The target is a GNAT family acetyltransferase from Listeria grayi.

Target sequence: MSRWRKLEEKSERMKWHYHIQFLNNQTRAIFETINEQLELDKARVSAIEQALEADNRNEFIIAVKDNDENPVGLLFITADTPADKVWTIDSFALVPEVQKQGLGRLLNQTIAEWAADSGANALQIKLAKTETEAAAFLTHIGYQVKADAEIVTFQLTV

Starting minibinder sequence: RRRRFRELFRALLKAAKNGNSAKVLMLILYYILVRRFSKEKDKKYKVVLLDDGSIVIMMDEED

The predicted pose of the binder on its target:
Amino acid sequence: MSRWRKLEEKSERMKWHYHIQFLNNQTRAIFETINEQLELDKARVSAIEQALEADNRNEFIIAVKDNDENPVGLLFITADTPADKVWTIDSFALVPEVQKQGLGRLLNQTIAEWAADSGANALQIKLAKTETEAAAFLTHIGYQVKADAEIVTFQLTV
Amino acid sequence: RRRRFRELFRALLKAAKNGNSAKVLMLILYYILVRRFSKEKDKKYKVVLLDDGSIVIMMDEED
């Protein structure tokens, strides 16, 4: 079997298709739709809305949709804090049915390589103490606890 | 693979010269995803850049 036929067969078996799009203020309607599905807390919603309006070069909002245009995820990333060369993932939300397919790990590793290529030393994610499932996921993919208070800071060296 | 990266680099430079920052960011992510695919032995995903500038990630189930 030729390499071309094997690649074609693999592509036909890849059943999970995810569309990635950067959001800005002109695509705010996409964020509003995603927020209805992900039920982000009020502080995270406010921060994302402020980032959409500010359009800062170091703030990135990434939407993830399935092949039916259903929103399945959202990432909010603040690149490079000047003092520490640390990128912060301010929101990393995927719907439950997507969480067990490896997409979260792939997106995290892609952002980690992006941060490293951009000169950052680490990725950082902050979780409330009550977000135990998210904490387990971060630990599983290699984050370590850097600070442990009401807000737990997880850090991944890149 | 080298032809893909050369074409991607040309597209990146064109987007940057035109001030299309959203396209630049998308091309950077696409480059990183392709680079990761080239390094992965198990080839668990495929990535496609669509004509409208969006990225599609196609994944297998892990099992």

All structures and changes in binding described here are computational predictions, and none has been confirmed by measurement.

The first round makes the replacement K46V on the binder's first strand, where Lys46 rests against the target's Met14. The K46V variant is predicted to bind more weakly than the starting design, which remains the reference. Val46 meets the target's Lys10 instead, and the binder's second helix loses contacts with target residues Leu106, Glu113 and Trp114. A short, branched side chain here may change how the whole binder sits.

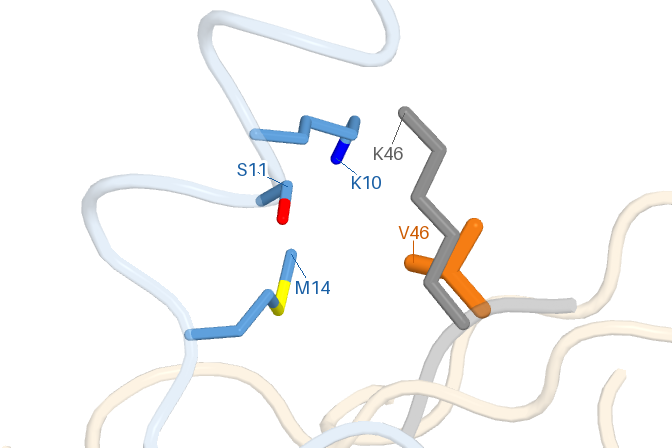
K46V near target residues Lys10, Ser11 and Met14, with the old side chain in gray, the new one in orange and the target's residues in blue. Here and below, any dashes link polar atoms that lie close in one sampled model; some don't hold up in repeat predictions, and the text doesn't count them.

Next comes L29F on the second helix, where Leu29 touches the target's Phe22 and Trp114. L29F is a predicted gain for binding and becomes the reference. Phe29 keeps both partners and adds the target's Ile20, Leu107 and Thr110. Nearby, the binder's Leu25 and Ile28 now reach Trp114, and its Ala22 meets the target's Asn24. The larger ring probably fills a mostly hydrophobic space between the target's strand and helix more completely than leucine does.

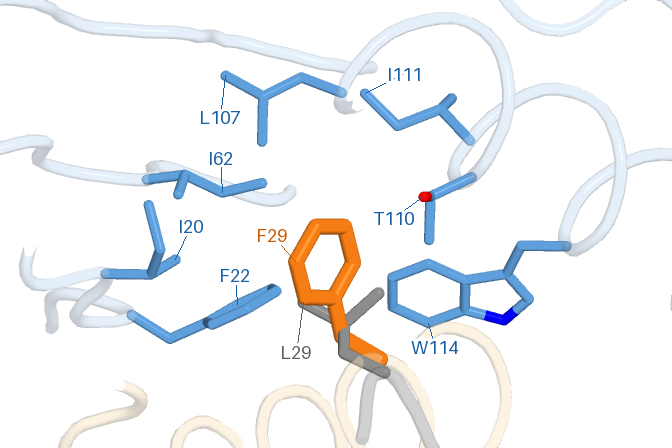
L29F among target residues Ile20, Phe22, Leu107, Thr110 and Trp114.

Round three alters the binder's strands with K46Y+L50Q+M59F. Lys46 contacts the target's Met14, Leu50 grazes its His19, and Met59 lies against its Tyr18, Gly102 and Leu103 while making backbone hydrogen bonds to its Lys15 and Trp16. Predicted binding after these replacements is on par with that of the reference, so they are not kept. Tyr46 adds the target's Leu7 and Lys10, Gln50 stays marginal, and Phe59 leans on Trp16 but loses the bond to Lys15. Extra aromatic surface here seems to bring no net benefit.

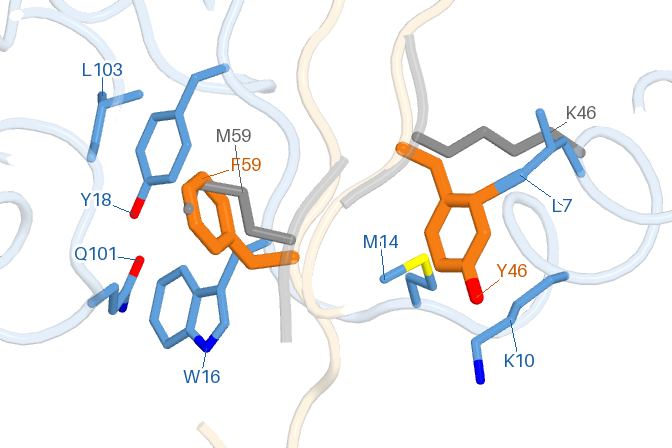
M59F and K46Y with target residues Leu7, Lys10, Met14, Trp16, Tyr18 and Leu103.

A15V falls on the binder's first helix, where Ala15 has no lasting contact with the target. With A15V, the binder is expected to hold the target more loosely, and the reference stands. Val15 is no more engaged than alanine, and the only new contact is between the binder's Ser21 and the target's Asn56. The contacts do not explain this loss.

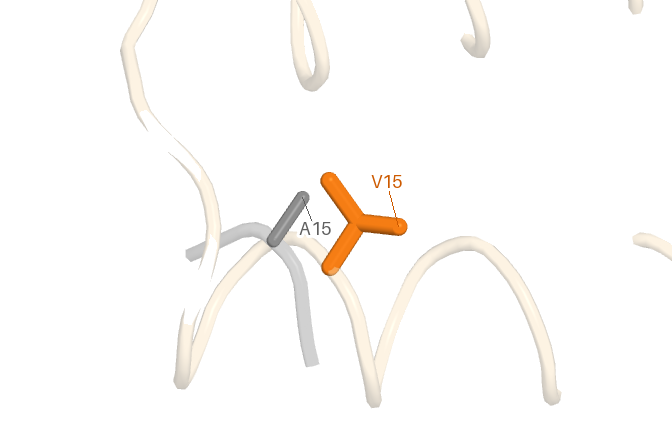
A15V on the binder, with no target residue close enough to be drawn.

Round five combines L25V+L33Q+M59F. On the second helix, Leu25 touches the target's Phe22, Arg57, Phe60 and Trp114, and Leu33 touches its Leu106 and Thr110; Met59 on the second strand lies by its Tyr18 and Leu103. This variant is predicted to bind far more weakly than the reference and is dropped. It cannot be placed reliably on the target, so there are no new contacts to read. Since M59F was tolerated in round three, suspicion falls on shortening one leucine and making the other polar, though neither change is tested alone.

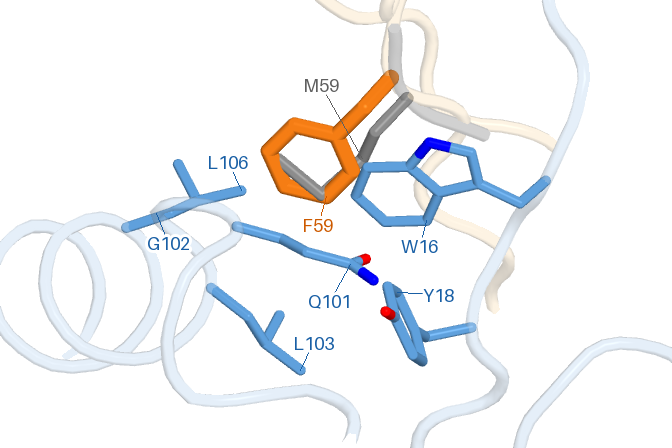
M59F with target residues Trp16, Tyr18, Gly102, Leu103 and Leu106.

In F29L+L33F+Y45A, all three binder positions contact the target's helix. Phe29 sits among target residues Ile20, Phe22, Leu107, Thr110 and Trp114, while Leu33 and the first strand's Tyr45 share the target's Leu106. The combination is a large predicted loss for binding and is discarded. Leu29 retains only Phe22, Phe33 only Thr110, and Ala45 leaves Leu106, which the binder's Phe37 picks up. The neighbouring contacts that came with Phe29 also disappear. Undoing L29F likely accounts for part of the loss, but the shares of the other two cannot be separated.

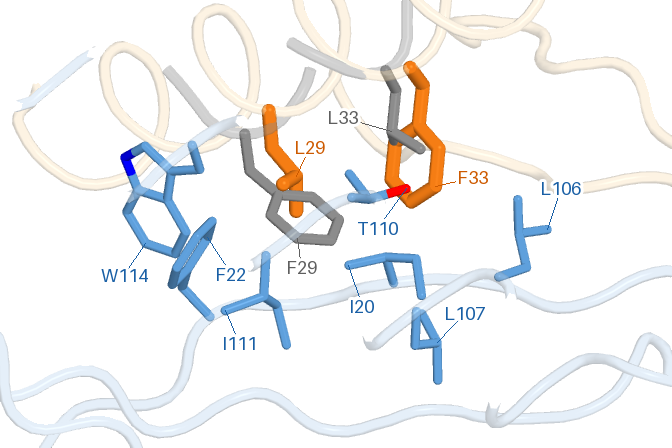
F29L and L33F with target residues Ile20, Phe22, Leu106, Thr110 and Trp114.

K46W returns to the binder's Lys46, beside the target's Met14. Modelled binding after K46W is about equal to that of the reference, which stays in place. Trp46 trades Met14 for the target's Leu7 and Lys10. Taken with valine and tyrosine, this suggests that the position accepts various long or bulky side chains without rewarding an aromatic one.

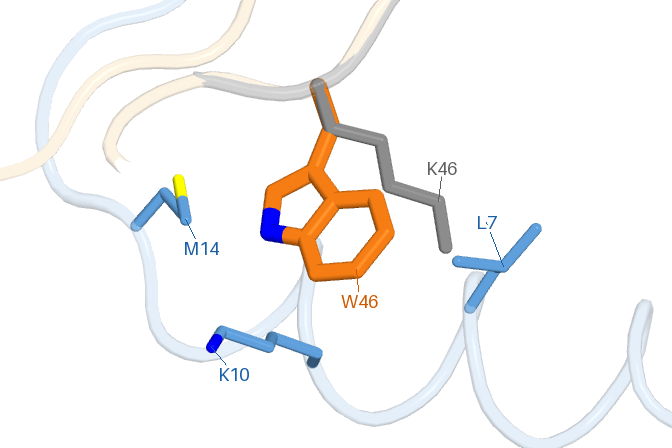
K46W beside target residues Leu7, Lys10 and Met14.

Round eight tries R36K+I57A+E62S. The binder's Arg36 lies along the target's Gln109 and Thr110 and forms a salt bridge with its Glu113. Ile57, on the second strand, pairs its backbone with the target's Tyr18 and sets its side chain against Ile20 and Leu106, while the loop residue Glu62 only brushes the target. As for this combination, it is predicted to bind much more loosely and is set aside. No dependable bound arrangement emerges. Removing most of the Ile57 side chain could leave a hydrophobic cavity, although the other replacements may contribute.

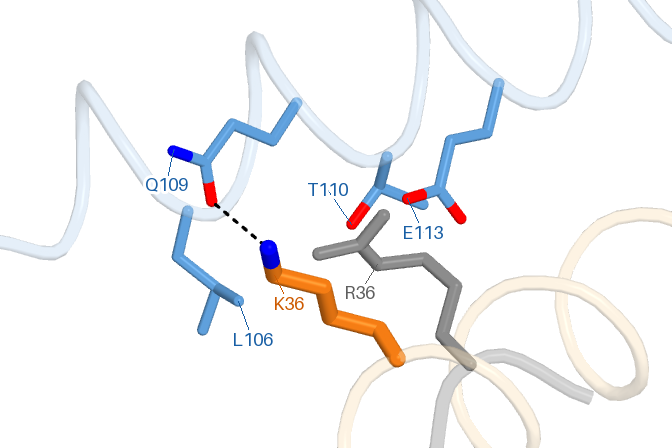
R36K with target residues Leu106, Gln109, Thr110 and Glu113.

M58P changes a second-strand methionine that contacts the target's Met14 and His17. The M58P variant is expected to show weaker binding than the reference, so Met58 stays. Pro58 only skims the target's Trp16 and His17. The binder's Leu33 and Tyr45 also lose the target's Leu106, although its Phe37 gains that contact and its Val56 reaches His17. Proline has little reach and suits strands poorly, so it may disturb the segment that pairs with the target.

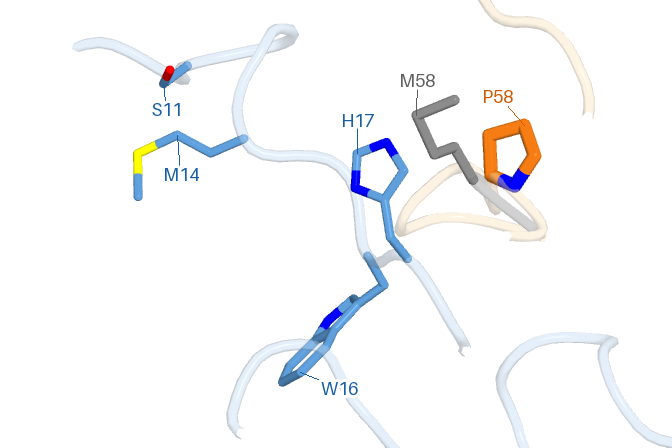
M58P with target residues Ser11, Met14, Trp16 and His17.

Round ten brings S21I+R36M+S54T. Ser21 on the second helix lightly touches the target's Asp55 and Arg57, Arg36 makes its salt bridge to the target's Glu113, and Ser54 on the second strand grazes the target's His19 and Ile20. The set is a computed gain for binding, and all three join L29F in the new reference. Ile21 now rests against Asp55 and Arg57, Thr54 against His19, and Met36 keeps arginine's packing partners without the salt bridge. Fuller packing at the edges plausibly helps, but no single replacement can take the credit.

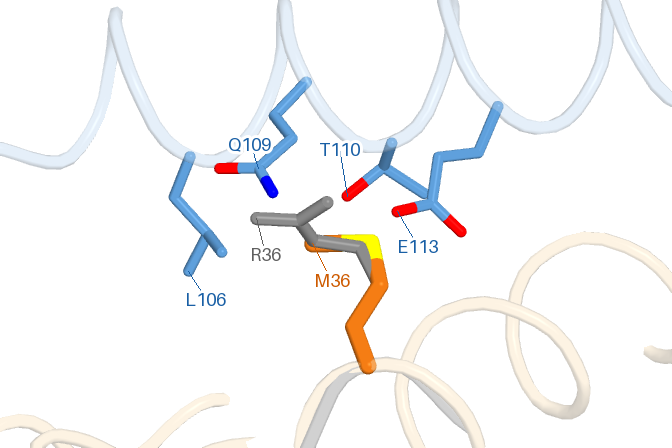
R36M with target residues Leu106, Gln109, Thr110 and Glu113.

I32L alters the second helix where Ile32 meets the target's Thr110 and Trp114. Expected binding after I32L matches that of the reference, and isoleucine is retained. Leu32 touches the same two residues, so hydrophobic bulk probably matters more here than where the side chain branches.

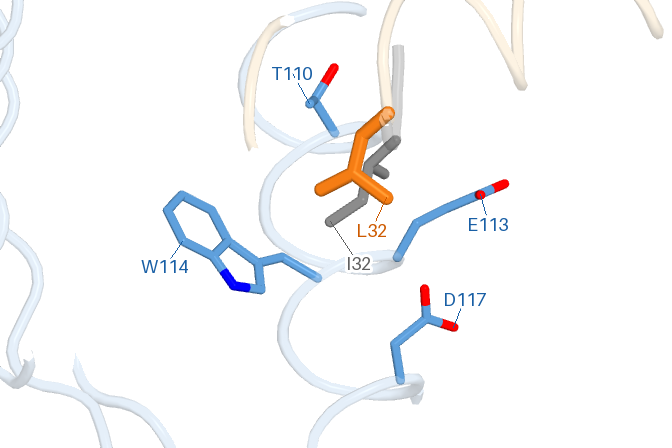
I32L with target residues Thr110, Glu113, Trp114 and Asp117.

Round twelve tests A22F+I55M+I57W. The binder's Ala22 sits against the target's Phe22 and Asn24. Its Ile55 and Ile57 make backbone hydrogen bonds to the target's Ile20 and Tyr18, respectively, and both side chains touch Ile20. With these replacements, the binder is predicted to grip far more loosely, and the reference is unchanged. The complex has no trustworthy geometry to inspect. Two much larger side chains in already occupied spaces suggest crowding, though the responsible position is unknown.

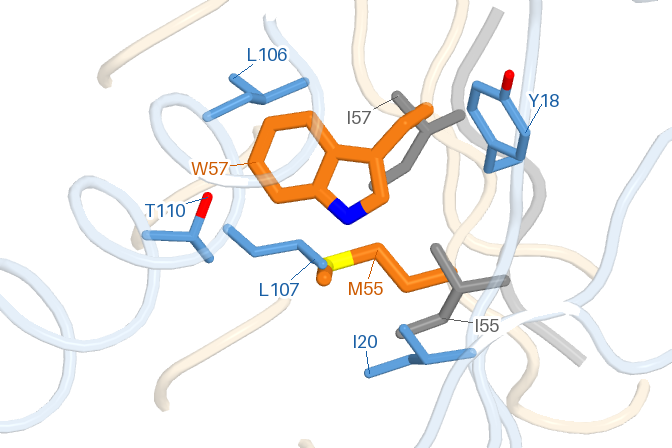
I57W and I55M with target residues Tyr18, Ile20, Leu106, Leu107 and Thr110.

E61P lies in the loop after the second strand, where Glu61 makes glancing contact with the target's Trp16. The E61P variant is predicted to bind on par with the reference and is not carried forward. Pro61 settles more closely against Trp16, to no evident advantage. Proline is probably easier to accommodate in this loop than within the strand.

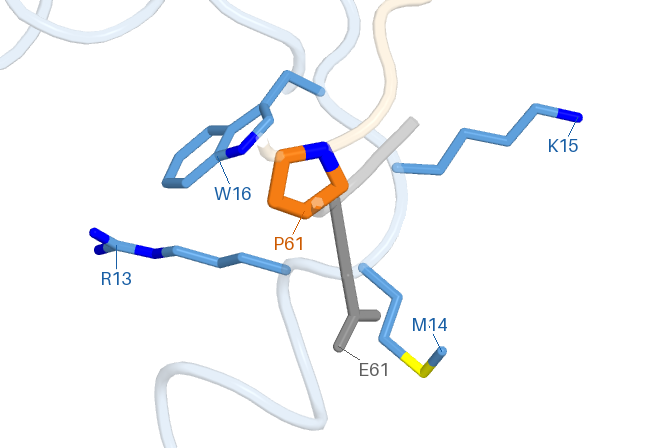
E61P with target residues Arg13, Met14, Lys15 and Trp16.

R10Y replaces a first-helix arginine that makes no persistent contact with the target. R10Y is predicted to be binding-neutral, leaving the reference as it is. Tyr10 finds no steady partner either, so the ring presumably has nothing to add to the interface.

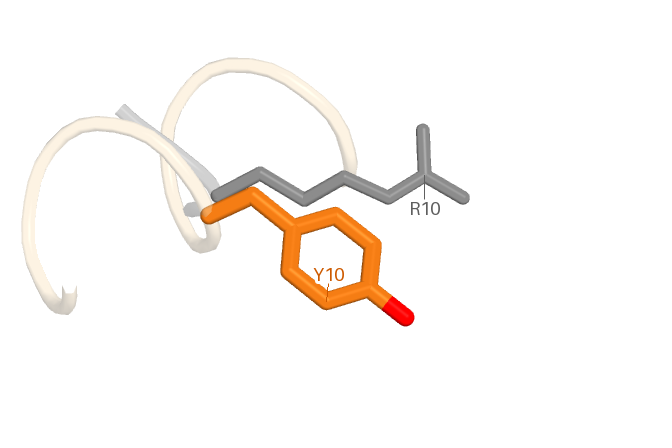
R10Y on the binder, with no target residue near enough to be shown.

R4E reverses the charge of the binder's Arg4, also on the first helix and clear of the target. Computed binding after R4E is level with that of the reference, and Arg4 stays. Glu4 remains out of contact, probably too distant for its charge to matter much.

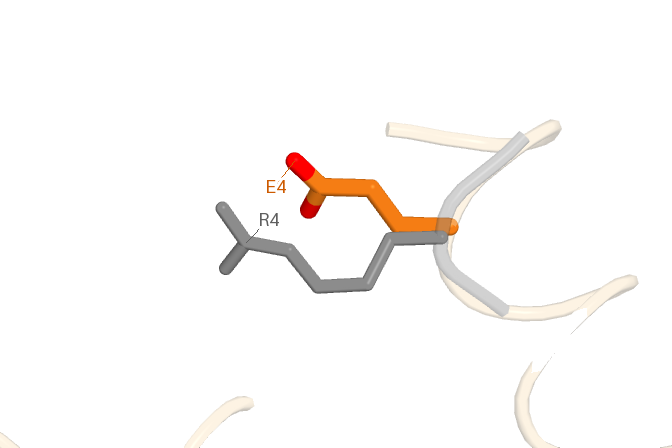
R4E on the binder, with no target residue within drawing range.

Round sixteen makes L25Y+M26F+V56F. The binder's Leu25 lies among the target's Phe22, Phe60 and Trp114, its Met26 also touches Phe22, and its Val56 meets the target's His19. As for this trio, it is expected to make binding much looser and is not adopted. The binder finds no well-defined position on the target. Three new rings may be more than these surfaces can accommodate, particularly around Phe22, but their effects are not separable.

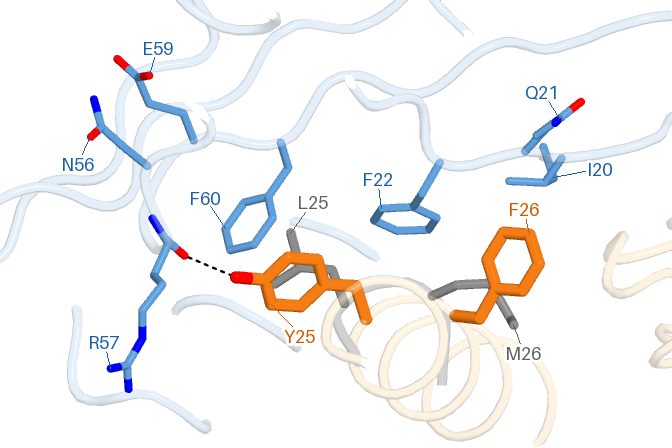
L25Y and M26F with target residues Ile20, Phe22, Asn56, Arg57 and Phe60.

L25K puts a charged residue in place of the same binder leucine, next to the target's Phe22, Phe60 and Trp114. The L25K variant is expected to bind about as well as the reference, which keeps Leu25. Lys25 preserves the aromatic contacts, touches the target's Arg57, forms a salt bridge with its Asp55 and hydrogen-bonds to the backbone of its Asn56 and Glu59. Meanwhile the binder's Ile21 loses Asp55, and its Ala22 loses Phe22 and Asn24. Lysine's hydrocarbon stem seems to stand in for leucine, while lost packing and the cost of desolvating the charge may offset the new polar bonds.

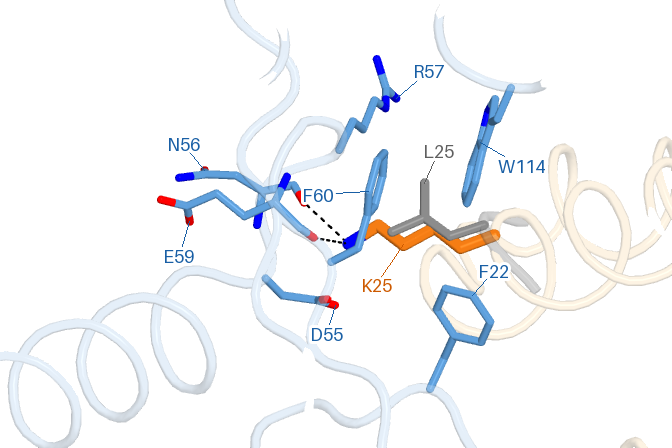
L25K with target residues Phe22, Asp55, Asn56, Arg57, Glu59, Phe60 and Trp114.

The best design overall is the reference from round ten, carrying S21I+L29F+R36M+S54T. It is predicted to bind far better than the starting design, and its interface is modelled with confidence.

Final sequence: RRRRFRELFRALLKAAKNGNIAKVLMLIFYYILVRMFSKEKDKKYKVVLLDDGTIVIMMDEED

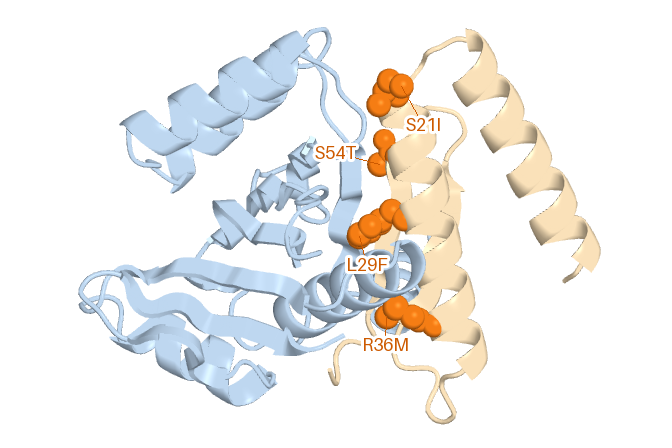
The whole final complex, with the target in pale blue, the binder in pale orange and the side chains that differ from the start as orange spheres.

The predictions favor a binder that pairs a strand with the target's strand and lays a hydrophobic helix beside it. Binder residues Ile55, Ile57 and Met59 make the backbone hydrogen bonds to the target's Ile20, Tyr18 and Trp16, while the binder's Leu33, Tyr45 and Ile57 cover the target's Leu106. The clearest single preference is for phenylalanine over leucine at binder position 29, reaching from the target's Ile20 and Phe22 to its Trp114. Around it, binder position 25 takes leucine or lysine, position 32 takes isoleucine or leucine, and Arg35 forms salt bridges with the target's Glu113 and Asp117. The binder's Ile21, Met36 and Thr54 are favored as a group, so a salt bridge from position 36 appears dispensable.

The same predictions argue against proline at binder position 58 and valine at 15 or 46. Less certainly, because those replacements came in combinations, they discourage shrinking positions 25 and 57, giving them large rings, or replacing Leu33. What this target appears to want is an undistorted pairing strand and a central set of mostly hydrophobic side chains sized closely to the space available.